# Working on a minibinder against a DUF3572 protein

An aspartate sits on one of this target's helices with two isoleucines and a lysine for close neighbors, so a binder meets charge and hydrocarbon side by side. The target is a DUF3572 domain-containing protein from unclassified Rhodobacterales, and the sequence used may be just one domain of it.

Target sequence: MVFDLASAEILAIKAIDWIAADNELFEIFLGSSGADLNDVKAGAKDNMFLGSVLDFILMDDDWVKAFCESKSFEFNEPFLARQFLPGGDLPNWT

Starting design, an 83-residue minibinder: SVRELFREYKEEYRELKKKYSEEEIKKAAEEEGIIFLGDAVNLIDNGIFDEDDFEILERVYNLNEENLEKLISLFKKLKSKQQ

A model of the two together, with the target as the first chain:
Amino acid sequence: MVFDLASAEILAIKAIDWIAADNELFEIFLGSSGADLNDVKAGAKDNMFLGSVLDFILMDDDWVKAFCESKSFEFNEPFLARQFLPGGDLPNWT
Amino acid sequence: SVRELFREYKEEYRELKKKYSEEEIKKAAEEEGIIFLGDAVNLIDNGIFDEDDFEILERVYNLNEENLEKLISLFKKLKSKQQ
Repeated sequence: MVFDLASAEILAIKAIDWIAADNELFEIFLGSSGADLNDVKAGAKDNMFLGSVLDFILMDDDWVKAFCESKSFEFNEPFLARQFLPGGDLPNWT
Repeated sequence: SVRELFREYKEEYRELKKKYSEEEIKKAAEEEGIIFLGDAVNLIDNGIFDEDDFEILERVYNLNEENLEKLISLFKKLKSKQQ
């Protein structure tokens, strides 16, 4: 269950895993984000990038459903995780 | 060590994927009540994580010796059924 920043980070890393497992989806993600593989490798350790991964998945409810089924999350959990990551609905501490 | 077992798991999984789909392997692990870790291997195989990232993978996928030993044992059993 997503309930803090750490659990949101875990969900987002599994989202990268889910995207990367599908070559077509991974190519779409790389193209839309302007990232190359090295950017994803560095970004997997960067909470701003993790937020952008979730932004990508959240564009399509079918992607959210498939991701949640694959990684055993409830449908609302990616939306909650986005709020904990930088750039979400929750205020970031600055 | 968990790191050494994960390396062995990766090798066994990669060999098994030559003959079985990931879905078939995942289903076999689930039937034994074993947590499937193929997703972690995909992150390494795709170049997103490497051995320096092991601590992240250990936390995210809850890697432990018991689960890895069970998976390695299962994969060796599935390979011997092929041969």

All structures and binding effects here were evaluated by computer, and none was measured.

That aspartate is the target's D17. In the starting model, the binder's third helix lay against it, a loop covered the target's I13, I16, V40 and A44, and the fourth helix reached its I10, K14 and K45. In each round a script made substitutions in the parent sequence, meaning the best design so far.

## Round 1: Y20->L, D39->E and I56->Y

The Y20->L, D39->E, I56->Y variant was compared with the starting design, and its predicted binding was better. Binder D39 had formed a salt bridge with target K71 while resting against the like-charged target D17. Glutamate, one carbon longer, kept both relationships and added packing against target K14 and K71. On the fourth helix, I56 had touched target K45, and the larger tyrosine reached target I13 too. Position 20, in a loop, made no lasting contact either way.

Elsewhere, binder N42 gained a hydrogen bond to target D17, while V60 lost touch with target I13 and K14. Extra reach at 39 and 56 plausibly helped, though no substitution was isolated. All three entered the parent sequence.

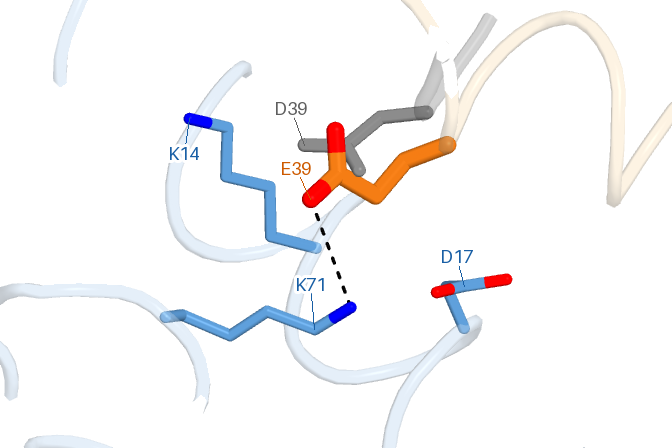
D39->E near target K14, D17 and K71, with the old binder laid onto the new pose, the old side chain gray, the new one orange and target residues blue. Dashes in these pictures mark polar contacts in a single prediction; only those that persist from model to model count as bonds in the text.

## Round 2: N46->I, I48->S and R59->Y

The predicted consequence of N46->I, I48->S and R59->Y was greatly weakened binding. Binder N46 had only grazed target A20, but I48 had rested on target V40 and R59 had paired with target E9. Serine offers little hydrocarbon and tyrosine no positive charge, so either loss could have mattered. The variant had no reliable pose from which to read new contacts, and it was dropped.

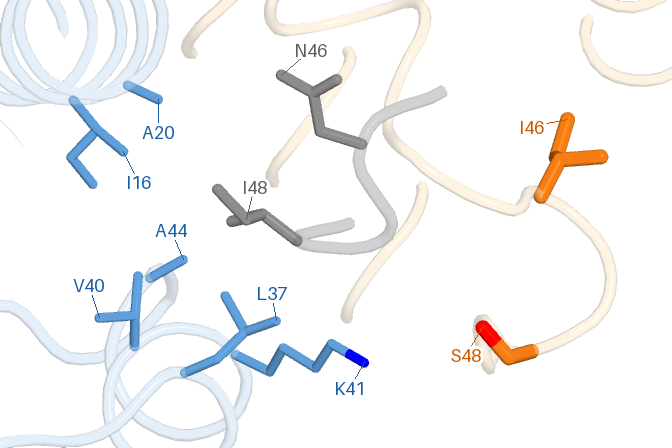
I48->S and N46->I overlaid on the parent's pose, near target I16, A20 and V40.

## Round 3: E39->R and N42->H

With E39->R and N42->H, the binder was expected to bind much less readily, and the parent sequence stayed. Arginine put a positive charge where glutamate had lain against target K14 and K71, which may have repelled it. Histidine replaced the small amide that had hydrogen-bonded to target D17. Both explanations are inferences, since the complex could not be placed with confidence.

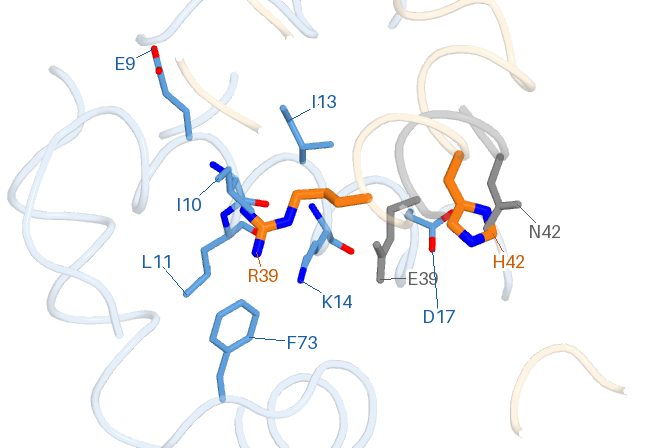
E39->R and N42->H overlaid on the parent's pose, near target I13, K14 and D17.

## Round 4: L43->G, G47->H and Y56->E

The L43->G, G47->H, Y56->E variant was judged far worse in predicted binding and was discarded. Glycine removed the side chain that had leaned on target I16 and D17, and it tends to loosen helices. Glutamate took away the ring spanning target I13 and K45, while G47 had merely brushed target K41. Lost packing is a likely cause, but no dependable pose emerged.

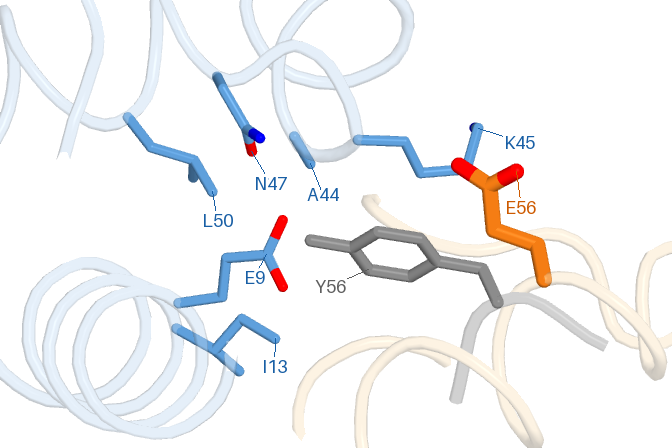
Y56->E overlaid on the parent's pose, near target I13, A44 and K45.

## Round 5: Y56->F and V60->F

Y56->F with V60->F sharply weakened binding in the model, so neither was kept. The first removed only a hydroxyl from the ring lying on target I13 and K45. The second put a large ring where a compact valine had met target E9 and I10. Crowding at 60 is conceivable, but the arrangement of the complex was uncertain and the hydroxyl may also have mattered.

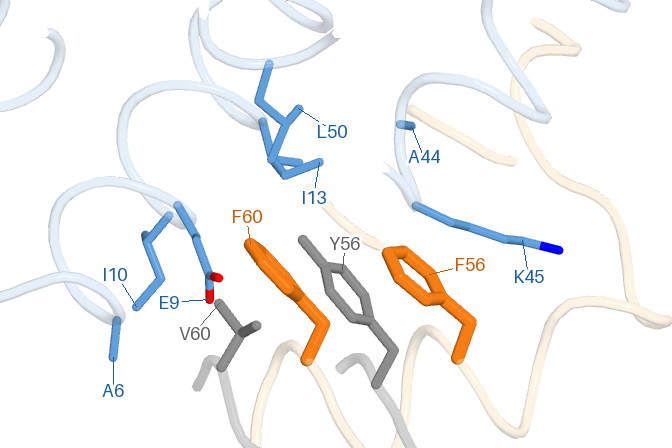
Y56->F and V60->F near target E9, I10, I13 and K45.

## Round 6: E39->K, N42->Y and Y56->D

Carrying E39->K, N42->Y and Y56->D, the binder was predicted to engage the target far less readily. Lysine, like arginine before it, reversed the charge facing target K71. A bulky ring replaced N42 beside target D17, and a short acid replaced the tyrosine on target I13 and K45. With three contacts disturbed and no trustworthy pose, the blame could not be divided. The parent sequence stood.

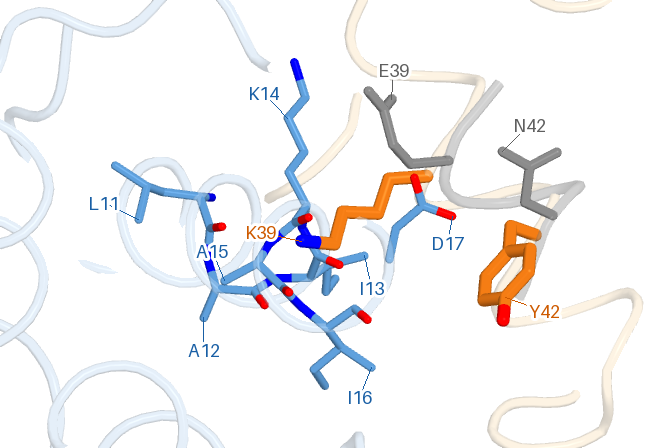
E39->K and N42->Y overlaid on the parent's pose, near target K14, I16 and D17.

## Round 7: N42->H, L43->R and V60->G

Set against the parent sequence, the N42->H, L43->R, V60->G variant had far worse computed binding and was rejected. Arginine might seem a natural partner for target D17, but the leucine it replaced had also touched the hydrophobic target I16. Histidine again displaced the amide bonded to D17, and glycine left nothing to rest on target E9 and I10. The model found no convincing placement.

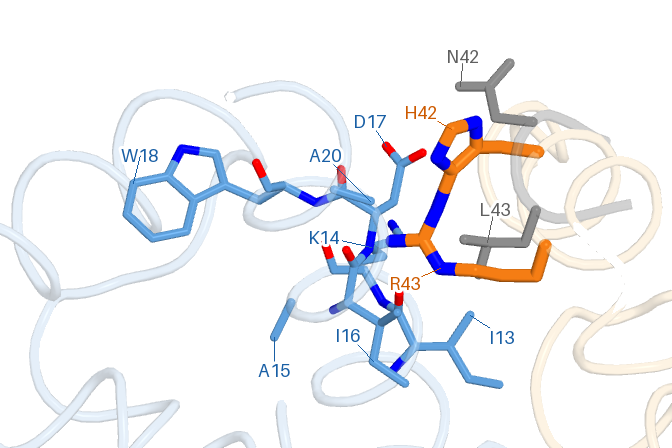
L43->R and N42->H overlaid on the parent's pose, near target I13, I16 and D17.

## Round 8: L43->V, I48->V and D53->N

The modelled result of L43->V, I48->V and D53->N was much weaker binding, and they were left behind. Each valine trimmed a carbon from a packing residue, L43 against target I16 and D17, and I48 against target V40. Asparagine neutralized the loop's salt bridge to target K45. The pose became unreliable, suggesting that even conservative changes were costly in combination.

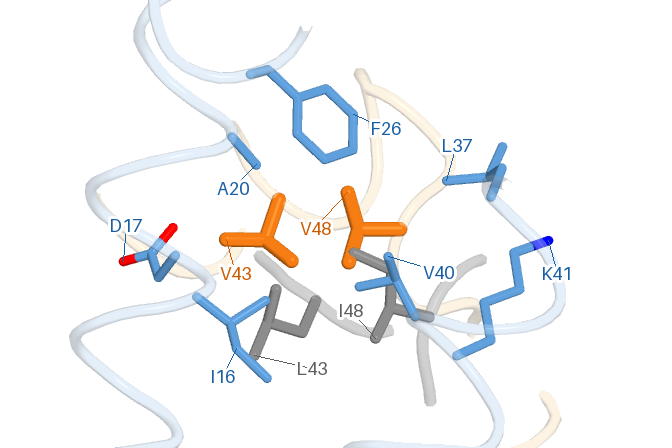
I48->V and L43->V near target I16, D17 and V40.

## Round 9: S73->E

With S73->E, the binder was expected to bind about as before. Neither serine nor glutamate at this fifth-helix position kept any contact with the target, so the added charge had no evident partner. The parent sequence retained its serine.

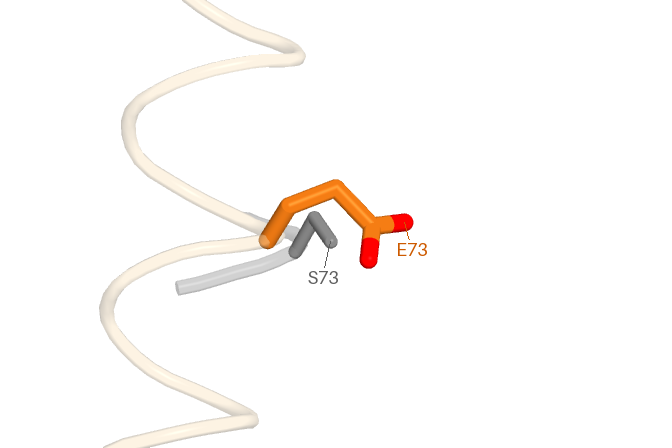
S73->E, with no target residue near enough to draw.

## Round 10: Y56->F and Y61->R

The Y56->F, Y61->R variant came out far worse in predicted binding and was not adopted. Binder Y61 had rested on target I10, a hydrophobic surface that probably suits a ring better than a charged arginine. However, Y56 also lost its hydroxyl beside target I13 and K45, as in round 5, and no well-defined pose was available to separate the effects.

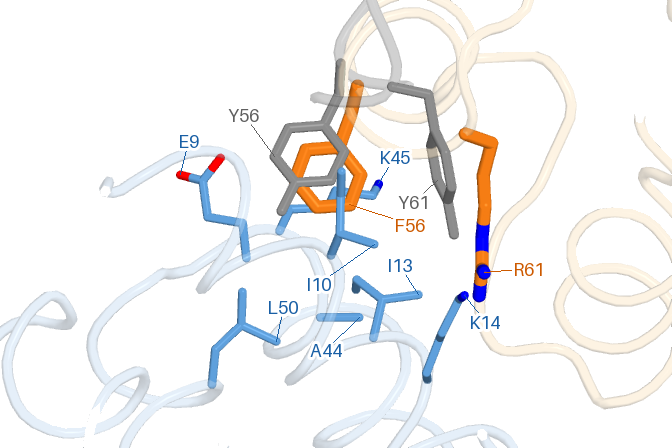
Y56->F and Y61->R near target I10, I13, K14 and K45.

## Round 11: I48->D

The computed consequence of I48->D was severely weakened binding. This time one substitution was responsible. The loop's isoleucine had sat against target V40, and burying a carboxylate on such a surface means stripping away its water with little in return. That is a likely explanation, although the variant had no credible pose. I48 stayed.

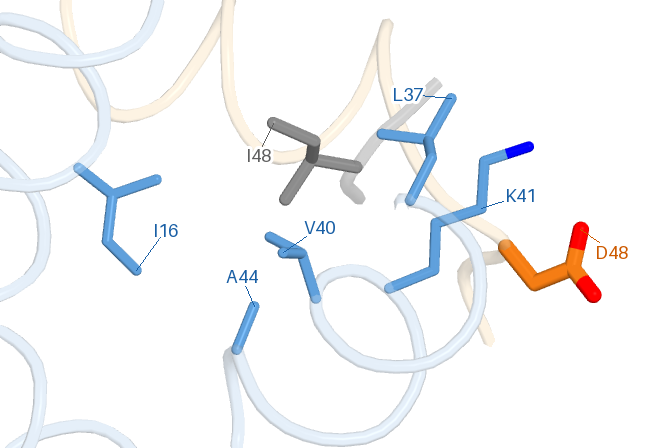
I48->D overlaid on the parent's pose, near target I16, L37, V40 and K41.

## Round 12: L43->F

After L43->F, the binder was predicted to bind much less readily, and leucine was retained. Phenylalanine is also hydrophobic, yet with it in leucine's place against target I16 and D17, the complex could no longer be modelled with assurance. Glycine, arginine and valine had also fared badly here, albeit alongside other substitutions. The position probably depends on leucine's particular size and shape.

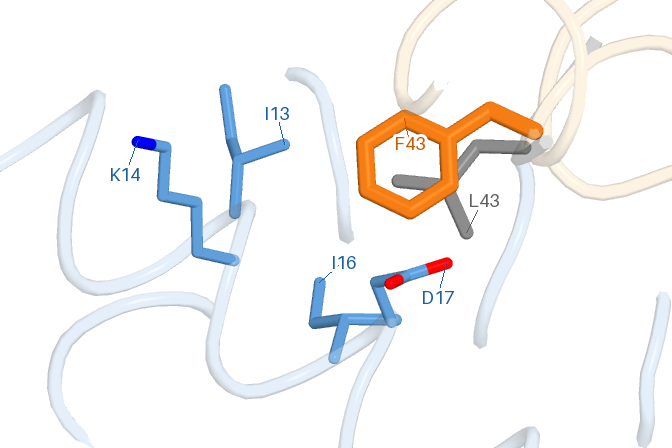
L43->F near target I13, K14, I16 and D17.

## Round 13: K26->N, G47->Y and Y56->V

The K26->N, G47->Y, Y56->V variant was judged a far worse binder in the prediction and was set aside. On the second helix, K26 had hydrogen-bonded to target S72 and the backbone of S70, whereas the shorter asparagine held no contact. Valine at 56 kept target K45 but lost I13, and tyrosine at 47 only skimmed target L37.

The binder also shifted. It gained a salt bridge from its D50 to target K41 and packing from I48 to target A20 and F26, but E39 no longer rested on target K14 and D17. The new contacts apparently did not make up for the old.

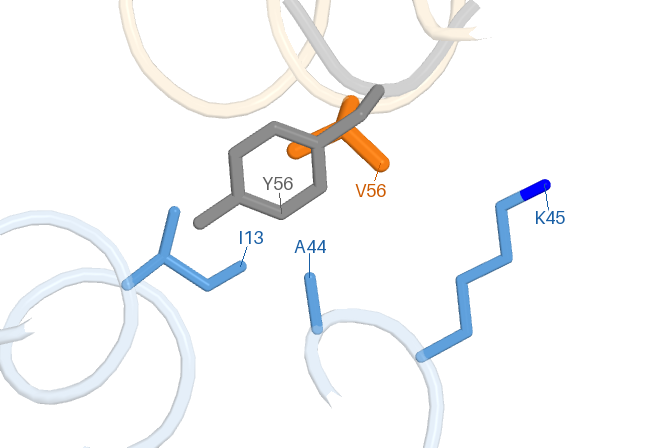
Y56->V near target I13, A44 and K45, with the old binder laid onto the new pose.

## Round 14: E39->Q, N42->E and F49->K

E39->Q, N42->E and F49->K led to a large predicted loss of binding, leaving the parent sequence unchanged. Glutamine could not form the salt bridge to target K71, and glutamate at 42 set an acid where an amide had bonded to target D17. Lysine replaced the loop's ring against target I13, A44 and K45. Each is a plausible liability, but the pose was too uncertain to say more.

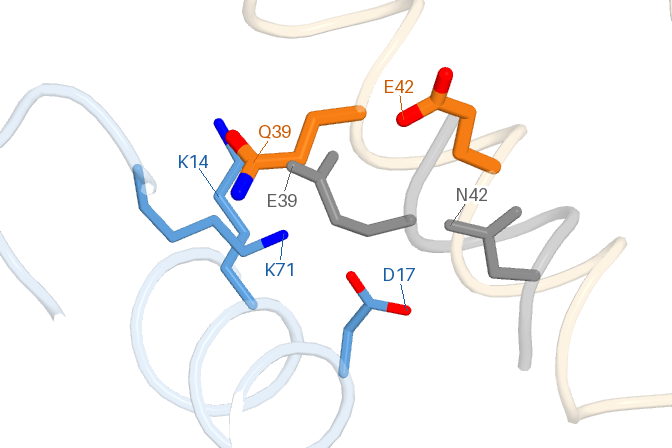
E39->Q and N42->E overlaid on the parent's pose, near target K14, D17 and K71.

## Round 15: G47->D and Y56->S

With G47->D and Y56->S, the binder was expected to bind less readily, a clear but more moderate decline, and neither was kept. Serine lost tyrosine's contacts with target I13 and K45, while aspartate only grazed target L37 and K41. As the binder moved, its K26 lost both hydrogen bonds to the target. Its I48 regained target I16 and its V60 regained target I13 and K14, which may have softened the loss.

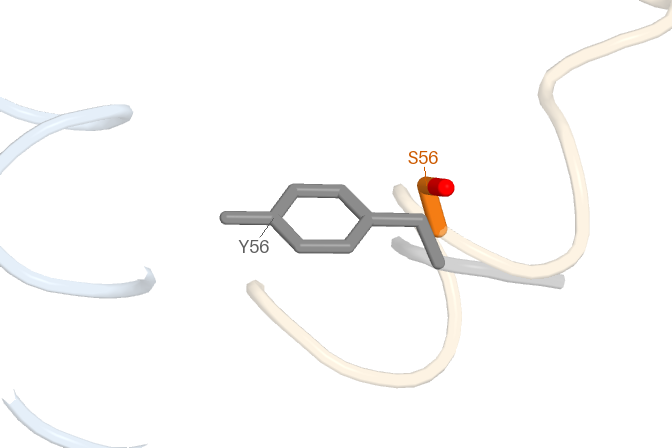
Y56->S with the old binder laid onto the new pose and no target residue near enough to draw.

## Round 16: K26->R

The K26->R variant was weighed against the parent sequence, and its predicted binding was better. Arginine kept lysine's hydrogen bonds to target S72 and the backbone of S70, and it also packed against target K71. One helical turn away, binder E22 gained a salt bridge to that same K71. The broad guanidinium group probably let this residue donate hydrogen bonds while covering more surface. R26 joined the parent sequence.

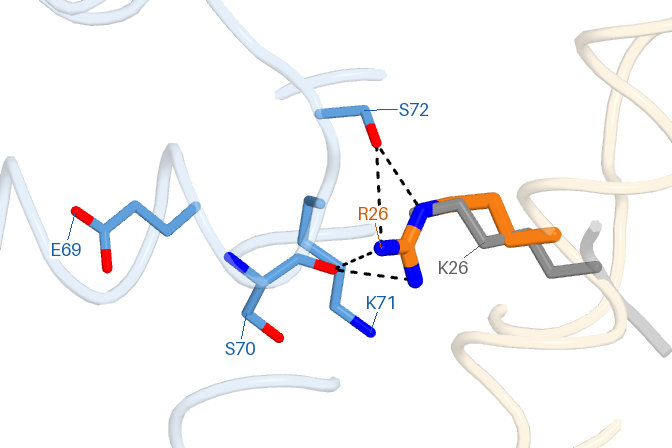
K26->R near target S70, K71 and S72.

## Round 17: K77->E

The predicted consequence of K77->E was essentially preserved binding. This fifth-helix position had no persistent contact with the target before or after, which fits the lack of response to a full charge reversal. The substitution was not carried forward.

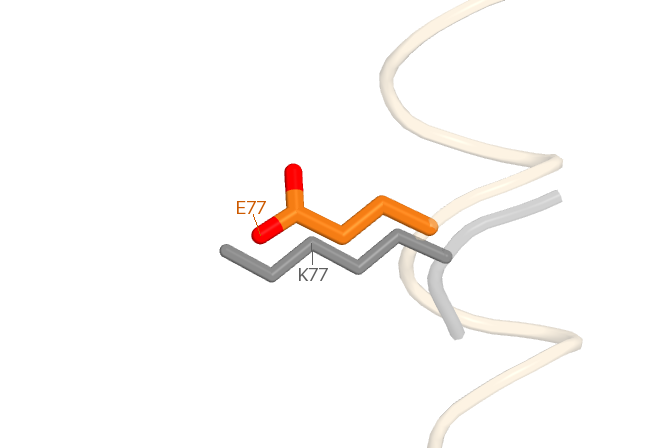
K77->E, with no target residue near enough to draw.

## Round 18: I44->L and Y61->F

With I44->L and Y61->F, the binder was predicted to bind more readily, and both were kept. Tyrosine at 61 had touched target I10, and phenylalanine touched both I10 and I13, a hydrophobic pair that plausibly suits a ring without a hydroxyl. Position 44, on the third helix, had no lasting target contact, but an indirect contribution cannot be excluded.

Binder Y56 also gained a hydrogen bond to the backbone of target A44, and V60 picked up target I13. In exchange, L43 lost target I16, F49 lost target I13, and R26 gave up its bond to target S72 and came near the like-charged target K14.

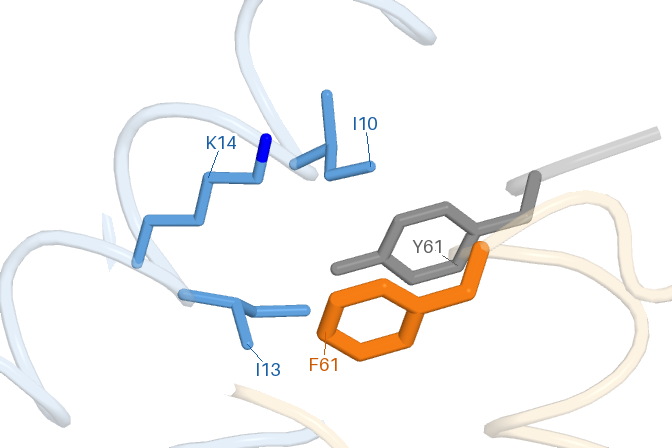
Y61->F near target I10, I13 and K14.

## The resulting design

The best design came from round 18 and carried Y20->L, K26->R, D39->E, I44->L, I56->Y and Y61->F. Its predicted binding was far better than the starting design's, with a confidently modelled interface.

Final sequence: SVRELFREYKEEYRELKKKLSEEEIRKAAEEEGIIFLGEAVNLLDNGIFDEDDFEYLERVFNLNEENLEKLISLFKKLKSKQQ

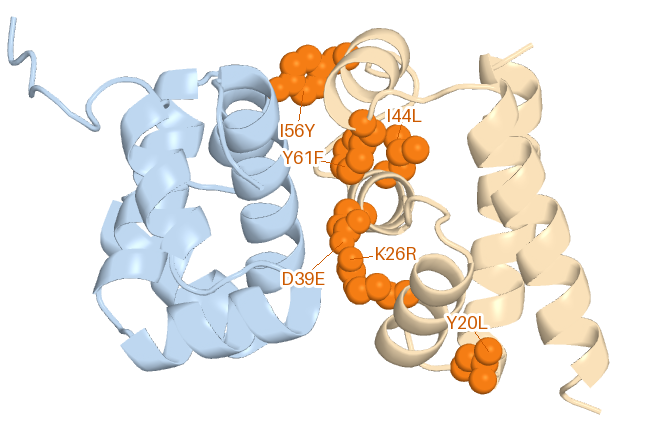
The whole final complex, with the target pale blue, the binder pale orange and side chains that differ from the start shown as orange spheres.

## What this target wants from a binder

The predictions favor well-fitted hydrophobic side chains through the middle of the site. Single substitutions made the clearest case for binder L43, against target D17, and I48, against target I16 and V40. Binder V60 and F61 covered target I10 and I13, and F49 lay on target A44 and K45. Tyrosine suited position 56, offering a ring for target I13 and K45 and a hydrogen bond to the backbone of A44, although it was never varied alone.

Around that packing, the models favor matched polar partners: binder E22 and E39 for target K71, D53 for target K45, R59 for target E9, E30 for target S72, and the neutral amide of N42 for target D17. Arginine was preferred to lysine at 26, beside target S70 and K71.

The predictions argue most directly against an acid at 48 and a phenylalanine at 43. On the weaker evidence of combined substitutions, they also disfavor removing the negative charge at 39, replacing N42, shrinking Y56, putting glycine or phenylalanine at 60, and adding positive charge at 43, 49 or 61. Charge changes at 73 and 77, away from the interface, made little predicted difference.